# Nanobody mutations against a bacterial DUF7718 domain-containing protein

Target sequence: MRKKKRKQKSRVNSDKRLTQYNLSTNNRITYVYEHLPNKNTTEIICVSLDIKIIDDWVTIIYYDSHHSGILHRHTRIAYNDDADIVDYDRVKRKGTWNKLLHWAIEDIKNNYLWYKRKFLRLNKPLLKDIEVEEY

Starting nanobody (VHH): QVQLQESGGGLVQAGGSLRLSCAVSGITANEYYNYWYRQAPGKQRELVAIILFGGVKNYADSAKGRFTISRDNTKNTVYLQMDNLKPEDTAVYYCNALSTRGDYWGQGTQVTVSS

Modelled complex:
Amino acid sequence: MRKKKRKQKSRVNSDKRLTQYNLSTNNRITYVYEHLPNKNTTEIICVSLDIKIIDDWVTIIYYDSHHSGILHRHTRIAYNDDADIVDYDRVKRKGTWNKLLHWAIEDIKNNYLWYKRKFLRLNKPLLKDIEVEEY
Amino acid sequence: QVQLQESGGGLVQAGGSLRLSCAVSGITANEYYNYWYRQAPGKQRELVAIILFGGVKNYADSAKGRFTISRDNTKNTVYLQMDNLKPEDTAVYYCNALSTRGDYWGQGTQVTVSS
Repeated sequence: MRKKKRKQKSRVNSDKRLTQYNLSTNNRITYVYEHLPNKNTTEIICVSLDIKIIDDWVTIIYYDSHHSGILHRHTRIAYNDDADIVDYDRVKRKGTWNKLLHWAIEDIKNNYLWYKRKFLRLNKPLLKDIEVEEY
Repeated sequence: QVQLQESGGGLVQAGGSLRLSCAVSGITANEYYNYWYRQAPGKQRELVAIILFGGVKNYADSAKGRFTISRDNTKNTVYLQMDNLKPEDTAVYYCNALSTRGDYWGQGTQVTVSS
């Protein structure tokens, strides 16, 4: 029986998973988490709410945990900002990573129209001539 | 089928700049998140930057203020502009595209910053 060739070490060792589904036709949730084998941990990398504007998906809310292991929420304020999203994270939560991931997903699922309406109101001058479907 | 090709690495003096490129084929721009990672010899891989849908960006603390991730959707190409480079930035830099279909990696490009 021929001995199997030993698998080459991967370029970067990662166990990331991305899940994405529509909350409605023009609104979707994406979440990514990663298990790092050498840390024996699972971390939330992001949970995001995307809304469709014209032909583009635009992230308006995202949670991440890559800073100090605390879940943070980032809120996009300006539609036309070509630089990094301008936000202020006002939510800091402790808990197990699974509980934090679940909490962030449920927050978006339950509140996405509220987040969307707030974003559209803040950007009304830029979007007044653009039809943005609610669902 | 999905392929990522990095370019733009090389040798640069401390304080200099490089621009890395990652050409992506086999998957469209609105179907994946892009990451830049780096790995120095004997060290663990570390996240450098991420670009989400609609151009939302985030950076590791070591990269903030010096590195800029960007994306050209018409060329399906992701960039990492690295300014004010330091010897500590010496590493192999990897492009990563993460989608519902899979987790795709480039071969890496060497960046070497001399004192």

The site lay mainly on the target's strands. In the starting design, binder CDR1 and CDR3 met target K16, L18 and V32, while CDR2 lay against target T59 and Y62. Numbering is sequential along each chain, not by antibody convention. All structures were modelled and all binding outcomes computed from them, not measured.

## Y to F at position 35, L to M at position 52, G to Y at position 55

This mutant was predicted to far outperform the starting design, and became the best design so far. In CDR1, F35 shed a hydroxyl, kept its packing on target I45 and added K16. In CDR2, the flexible M52 held target Y62 and traded T59 for C46, while Y55 only grazed target D81 and A83. Better nonpolar packing may have helped, but no single mutation could be credited.

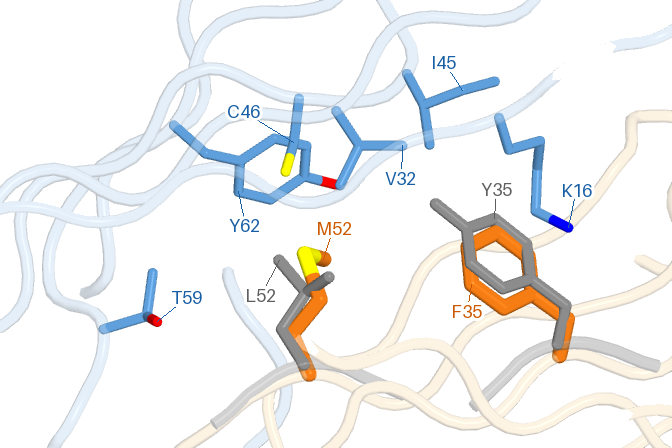
Binder positions 35 and 52 near target K16, I45, C46 and Y62, with old side chains gray, new ones orange and target residues blue. Here and below, any dashes link polar atoms that lie close in one sampled model; some don't hold up in repeat predictions, and the text doesn't count them.

## I to P at position 50, F to L at position 53, N to I at position 58

The predicted outcome for these CDR2 mutations, against the best design so far, was a large loss. Positions 50 and 53 lost their faint target contacts, and I58 replaced a hydrogen bond to target Y62 with packing on C46, Y62 and D64. The pose shifted, and binder M52 left target C46 and Y62. Proline may have distorted the backbone, though its effect was not isolated.

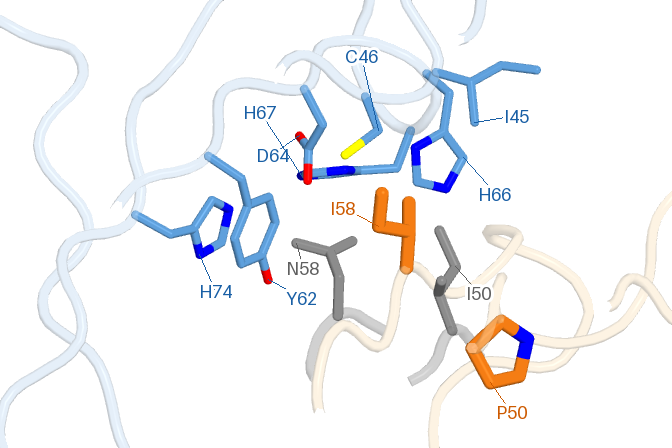
I to P at position 50 and N to I at position 58, near target I45, Y62 and D64.

## V to S at position 56

The computed verdict on this CDR2 mutation was a probable loss. Valine had packed on target T59 and Y62. Serine kept T59 and hydrogen-bonded to its backbone and to target R76, but lost Y62. The new bonds may not have repaid the cost of taking a hydroxyl out of water.

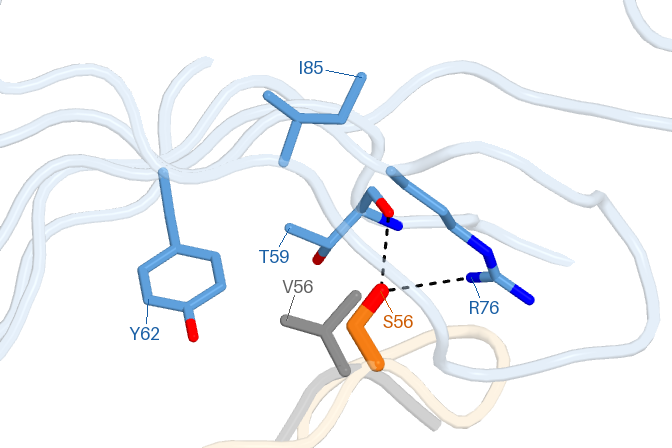
V to S at position 56, beside target T59, Y62 and R76.

## I to L at position 50, K to R at position 57, D to Y at position 103

With these mutations, predicted engagement was impaired relative to the best design so far. L50 made no lasting contact, while R57 gained hydrogen bonds to target I45 and Y62 and a salt bridge with D64. In CDR3, Y103 exchanged a salt bridge with target K16 for packing and a hydrogen bond. Binder F35, M52 and N96 also lost contacts, so the cause remained unclear.

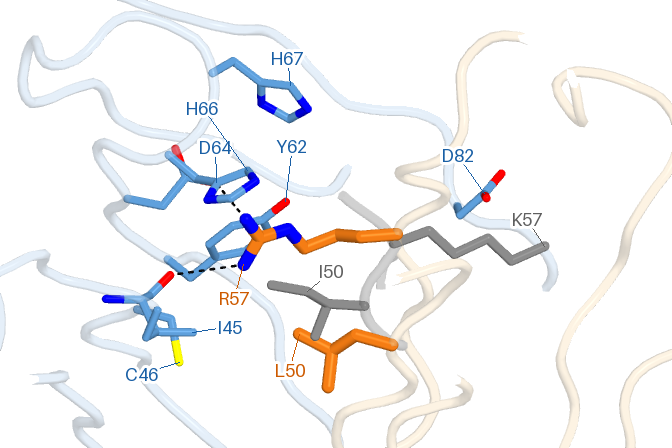
I to L at position 50 and K to R at position 57, near target I45, Y62 and D64.

## D to Q at position 103

The thing to know about this mutation was that it weakened the modelled interaction. Glutamine hydrogen-bonded to target K16 and the S14 backbone, but being neutral, it could not keep aspartate's salt bridge with K16. This suggested that the charge itself mattered.

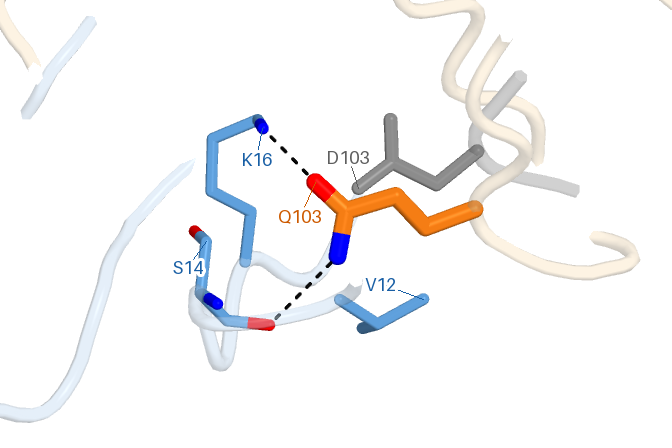
D to Q at position 103, beside target S14 and K16.

## T to F at position 100

Carrying this CDR3 mutation, the nanobody was predicted to bind far more weakly than the best design so far. Threonine had only brushed target L18 and Q20, whereas phenylalanine packed on both. However, the pose moved and binder Y33 lost L18, suggesting that the bulky ring disrupted existing packing.

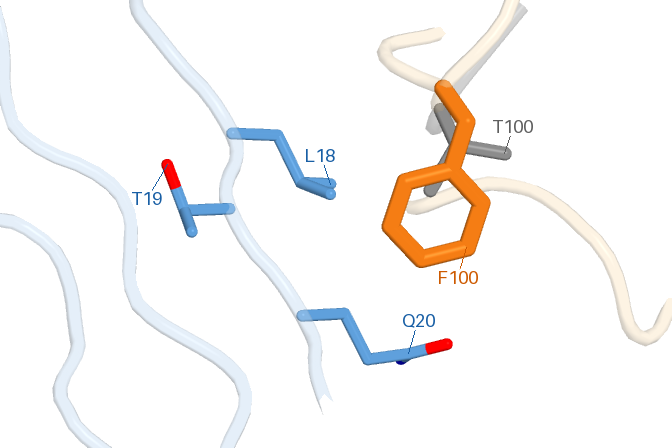
T to F at position 100, beside target L18 and Q20.

## Y to N at position 33

This CDR1 mutant fell far short of the best design so far in predicted binding. Tyrosine had packed on target L18, T30, V32 and C46 and hydrogen-bonded to S48. With asparagine, no reliable pose emerged, perhaps because a short polar side chain could not cover that largely nonpolar patch.

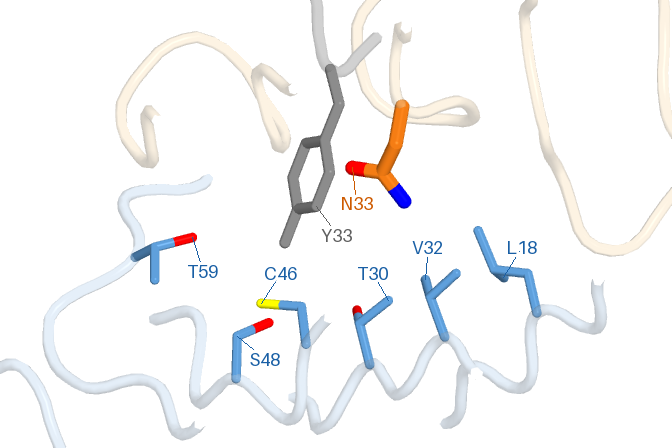
Y to N at position 33, with target L18, T30, V32, C46 and S48.

## L to I at position 98

The predicted outcome for this CDR3 mutation, compared with the best design so far, was a loss. Both residues packed on target K16, R17 and L18, but only leucine reached V32. Isoleucine branches closer to the backbone, so shape was the likely problem.

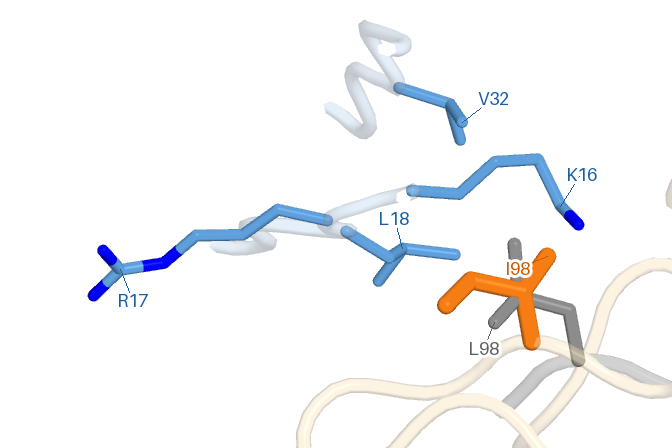
L to I at position 98, with target K16, L18 and V32.

## Y to F at position 55

The computed verdict here was roughly neutral, and the mutation was not kept. Tyrosine had skimmed target D81 and A83. In a shifted pose, phenylalanine packed on target T59, I60, Y62 and R76, while binder F35 lost target I45. The hydroxyl appeared dispensable, and the added packing brought no net benefit.

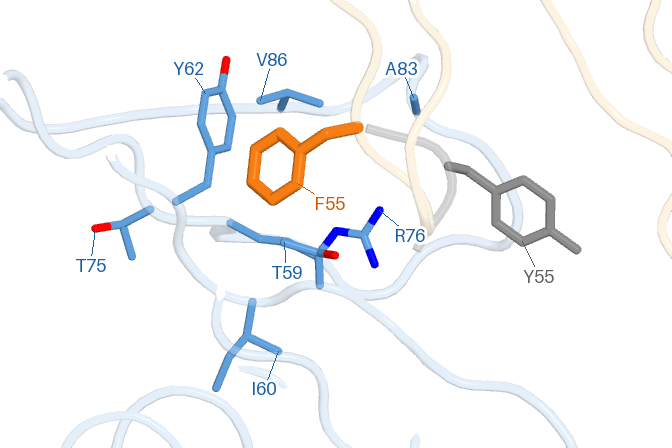
Y to F at position 55 near target T59, Y62 and R76, with the old binder laid onto the new pose.

## Y to L at position 55, N to D at position 58, L to M at position 98

When the binder took on these mutations, its expected engagement was impaired. L55 remained peripheral. D58 hydrogen-bonded to target Y62 and H66 but sat near the like charge of D64. M98 missed target V32, as isoleucine had, and binder D103 lost its salt bridge with target K16. Any of these could have contributed.

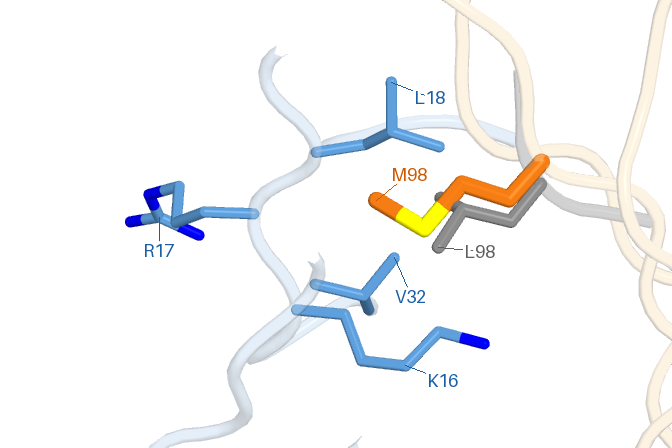
L to M at position 98, with target K16, L18 and V32.

## V to A at position 56

This mutation strengthened the predicted interaction and gave the new best design so far. Alanine kept target T59 and exchanged Y62 for R76. The pose shifted, and binder F53 now packed on target D50, W57 and V58. Since serine had probably hurt here, the advantage seemed to lie in being both small and nonpolar.

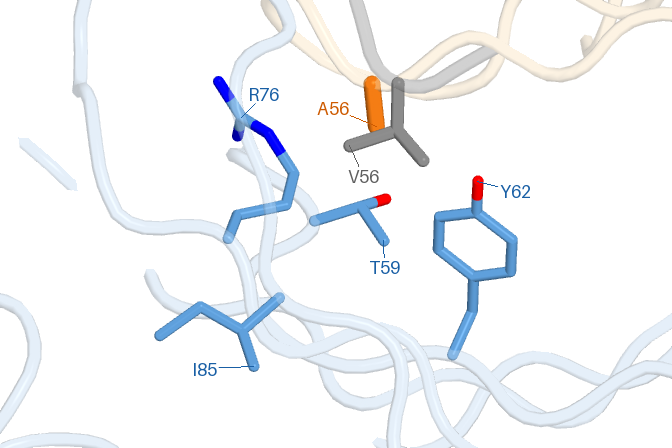
V to A at position 56, beside target T59, Y62 and R76.

## Y to R at position 33, D to V at position 103, Y to F at position 104

Carrying these mutations, the nanobody was computed to be a far weaker binder than the best design so far. No dependable pose was found. The mutant removed Y33's aromatic packing and D103's salt bridge with target K16, both costly when lost separately. Binder Y104 had made only a glancing contact with target R11.

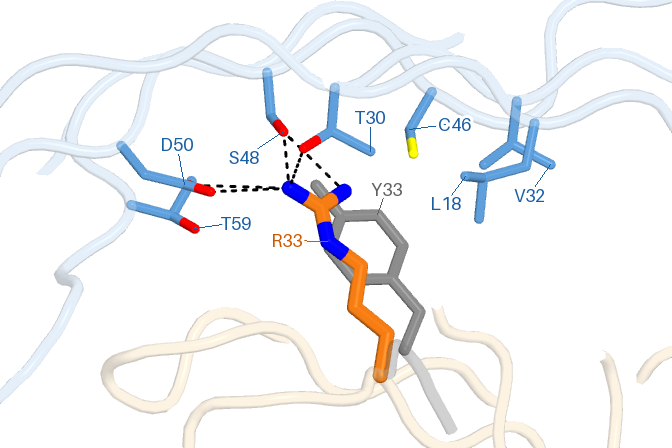
Y to R at position 33, with target L18, V32, C46 and S48.

## Y to S at position 33

This mutant was predicted to underperform the best design so far by a wide margin. Of tyrosine's partners, serine retained only a faint touch on target L18. The binder repositioned, and its M52 lost target T59 and Y62. Serine was apparently too small to fill the ring's place.

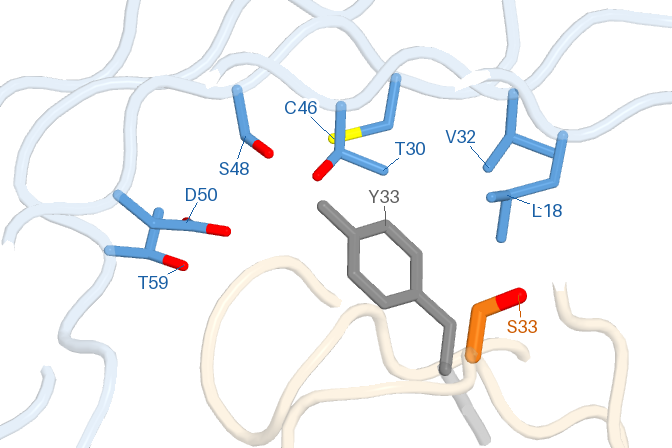
Y to S at position 33, with target L18, T30, V32 and S48.

## N to F at position 34

The predicted outcome for this CDR1 mutation was a gain, making it the best design so far. Neither side chain contacted the target consistently, so direct contacts did not explain the result. The pose shifted, bringing binder F53, Y55 and A56 onto target T30, Y79 and I77, respectively. Phenylalanine may have acted by altering packing within the nanobody.

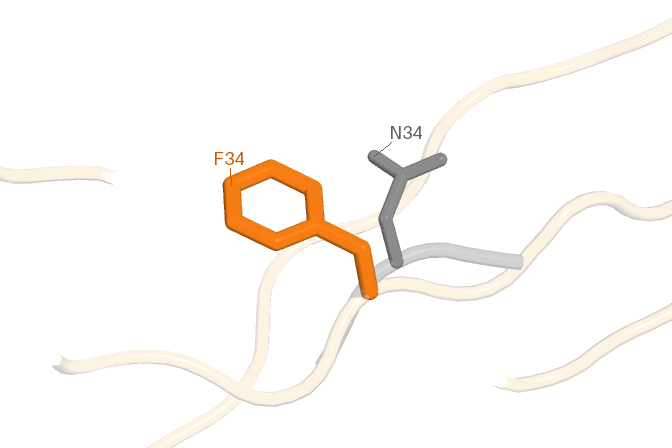
N to F at position 34, with no target residue close enough to draw.

## Y to N at position 33, with F34 and A56 in place

The computed verdict was a large loss. Tyrosine had still packed on target L18, T30, V32 and C46 and bonded to S48, and asparagine again yielded no trustworthy pose. The intervening gains had not made the ring dispensable.

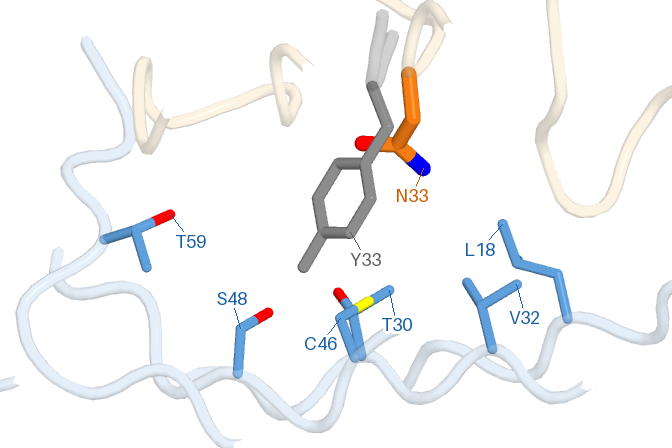
Y to N at position 33, near target L18, V32, C46 and S48.

## The best design overall

The best design carried F34, F35, M52, Y55 and A56. It was predicted to bind far better than the start, with a confidently modelled interface.

Final sequence: QVQLQESGGGLVQAGGSLRLSCAVSGITANEYYFFWYRQAPGKQRELVAIIMFGYAKNYADSAKGRFTISRDNTKNTVYLQMDNLKPEDTAVYYCNALSTRGDYWGQGTQVTVSS

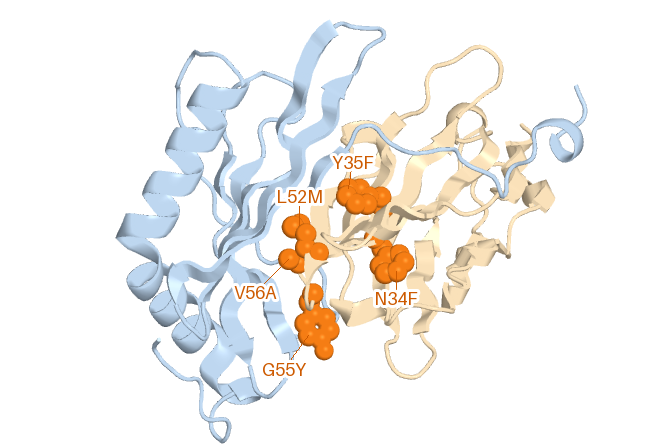
The final complex, with the target pale blue, the binder pale orange and side chains that differ from the start as orange spheres.

## What this target wants from a binder

The predictions favored tyrosine at binder position 33, covering target L18, T30, V32 and C46 and bonding to S48. Nearby, they favored leucine at 98, which reached target V32, and a negative charge at 103 for target K16, although that salt bridge was not among the final model's main contacts. Binder F35, Y37 and N96 also engaged K16.

In CDR2, the favored arrangement set M52, F53 and a small, nonpolar A56 around target T59, with N58 bonding to target D64. Either tyrosine or phenylalanine served at 55, and phenylalanine at 34 seemed to help indirectly.

The predictions argued against replacing Y33 with small polar residues, reshaping L98, neutralizing D103, placing a bulky ring at 100 and, less firmly, putting serine at 56. New contacts often failed to improve predicted binding when established ones were lost.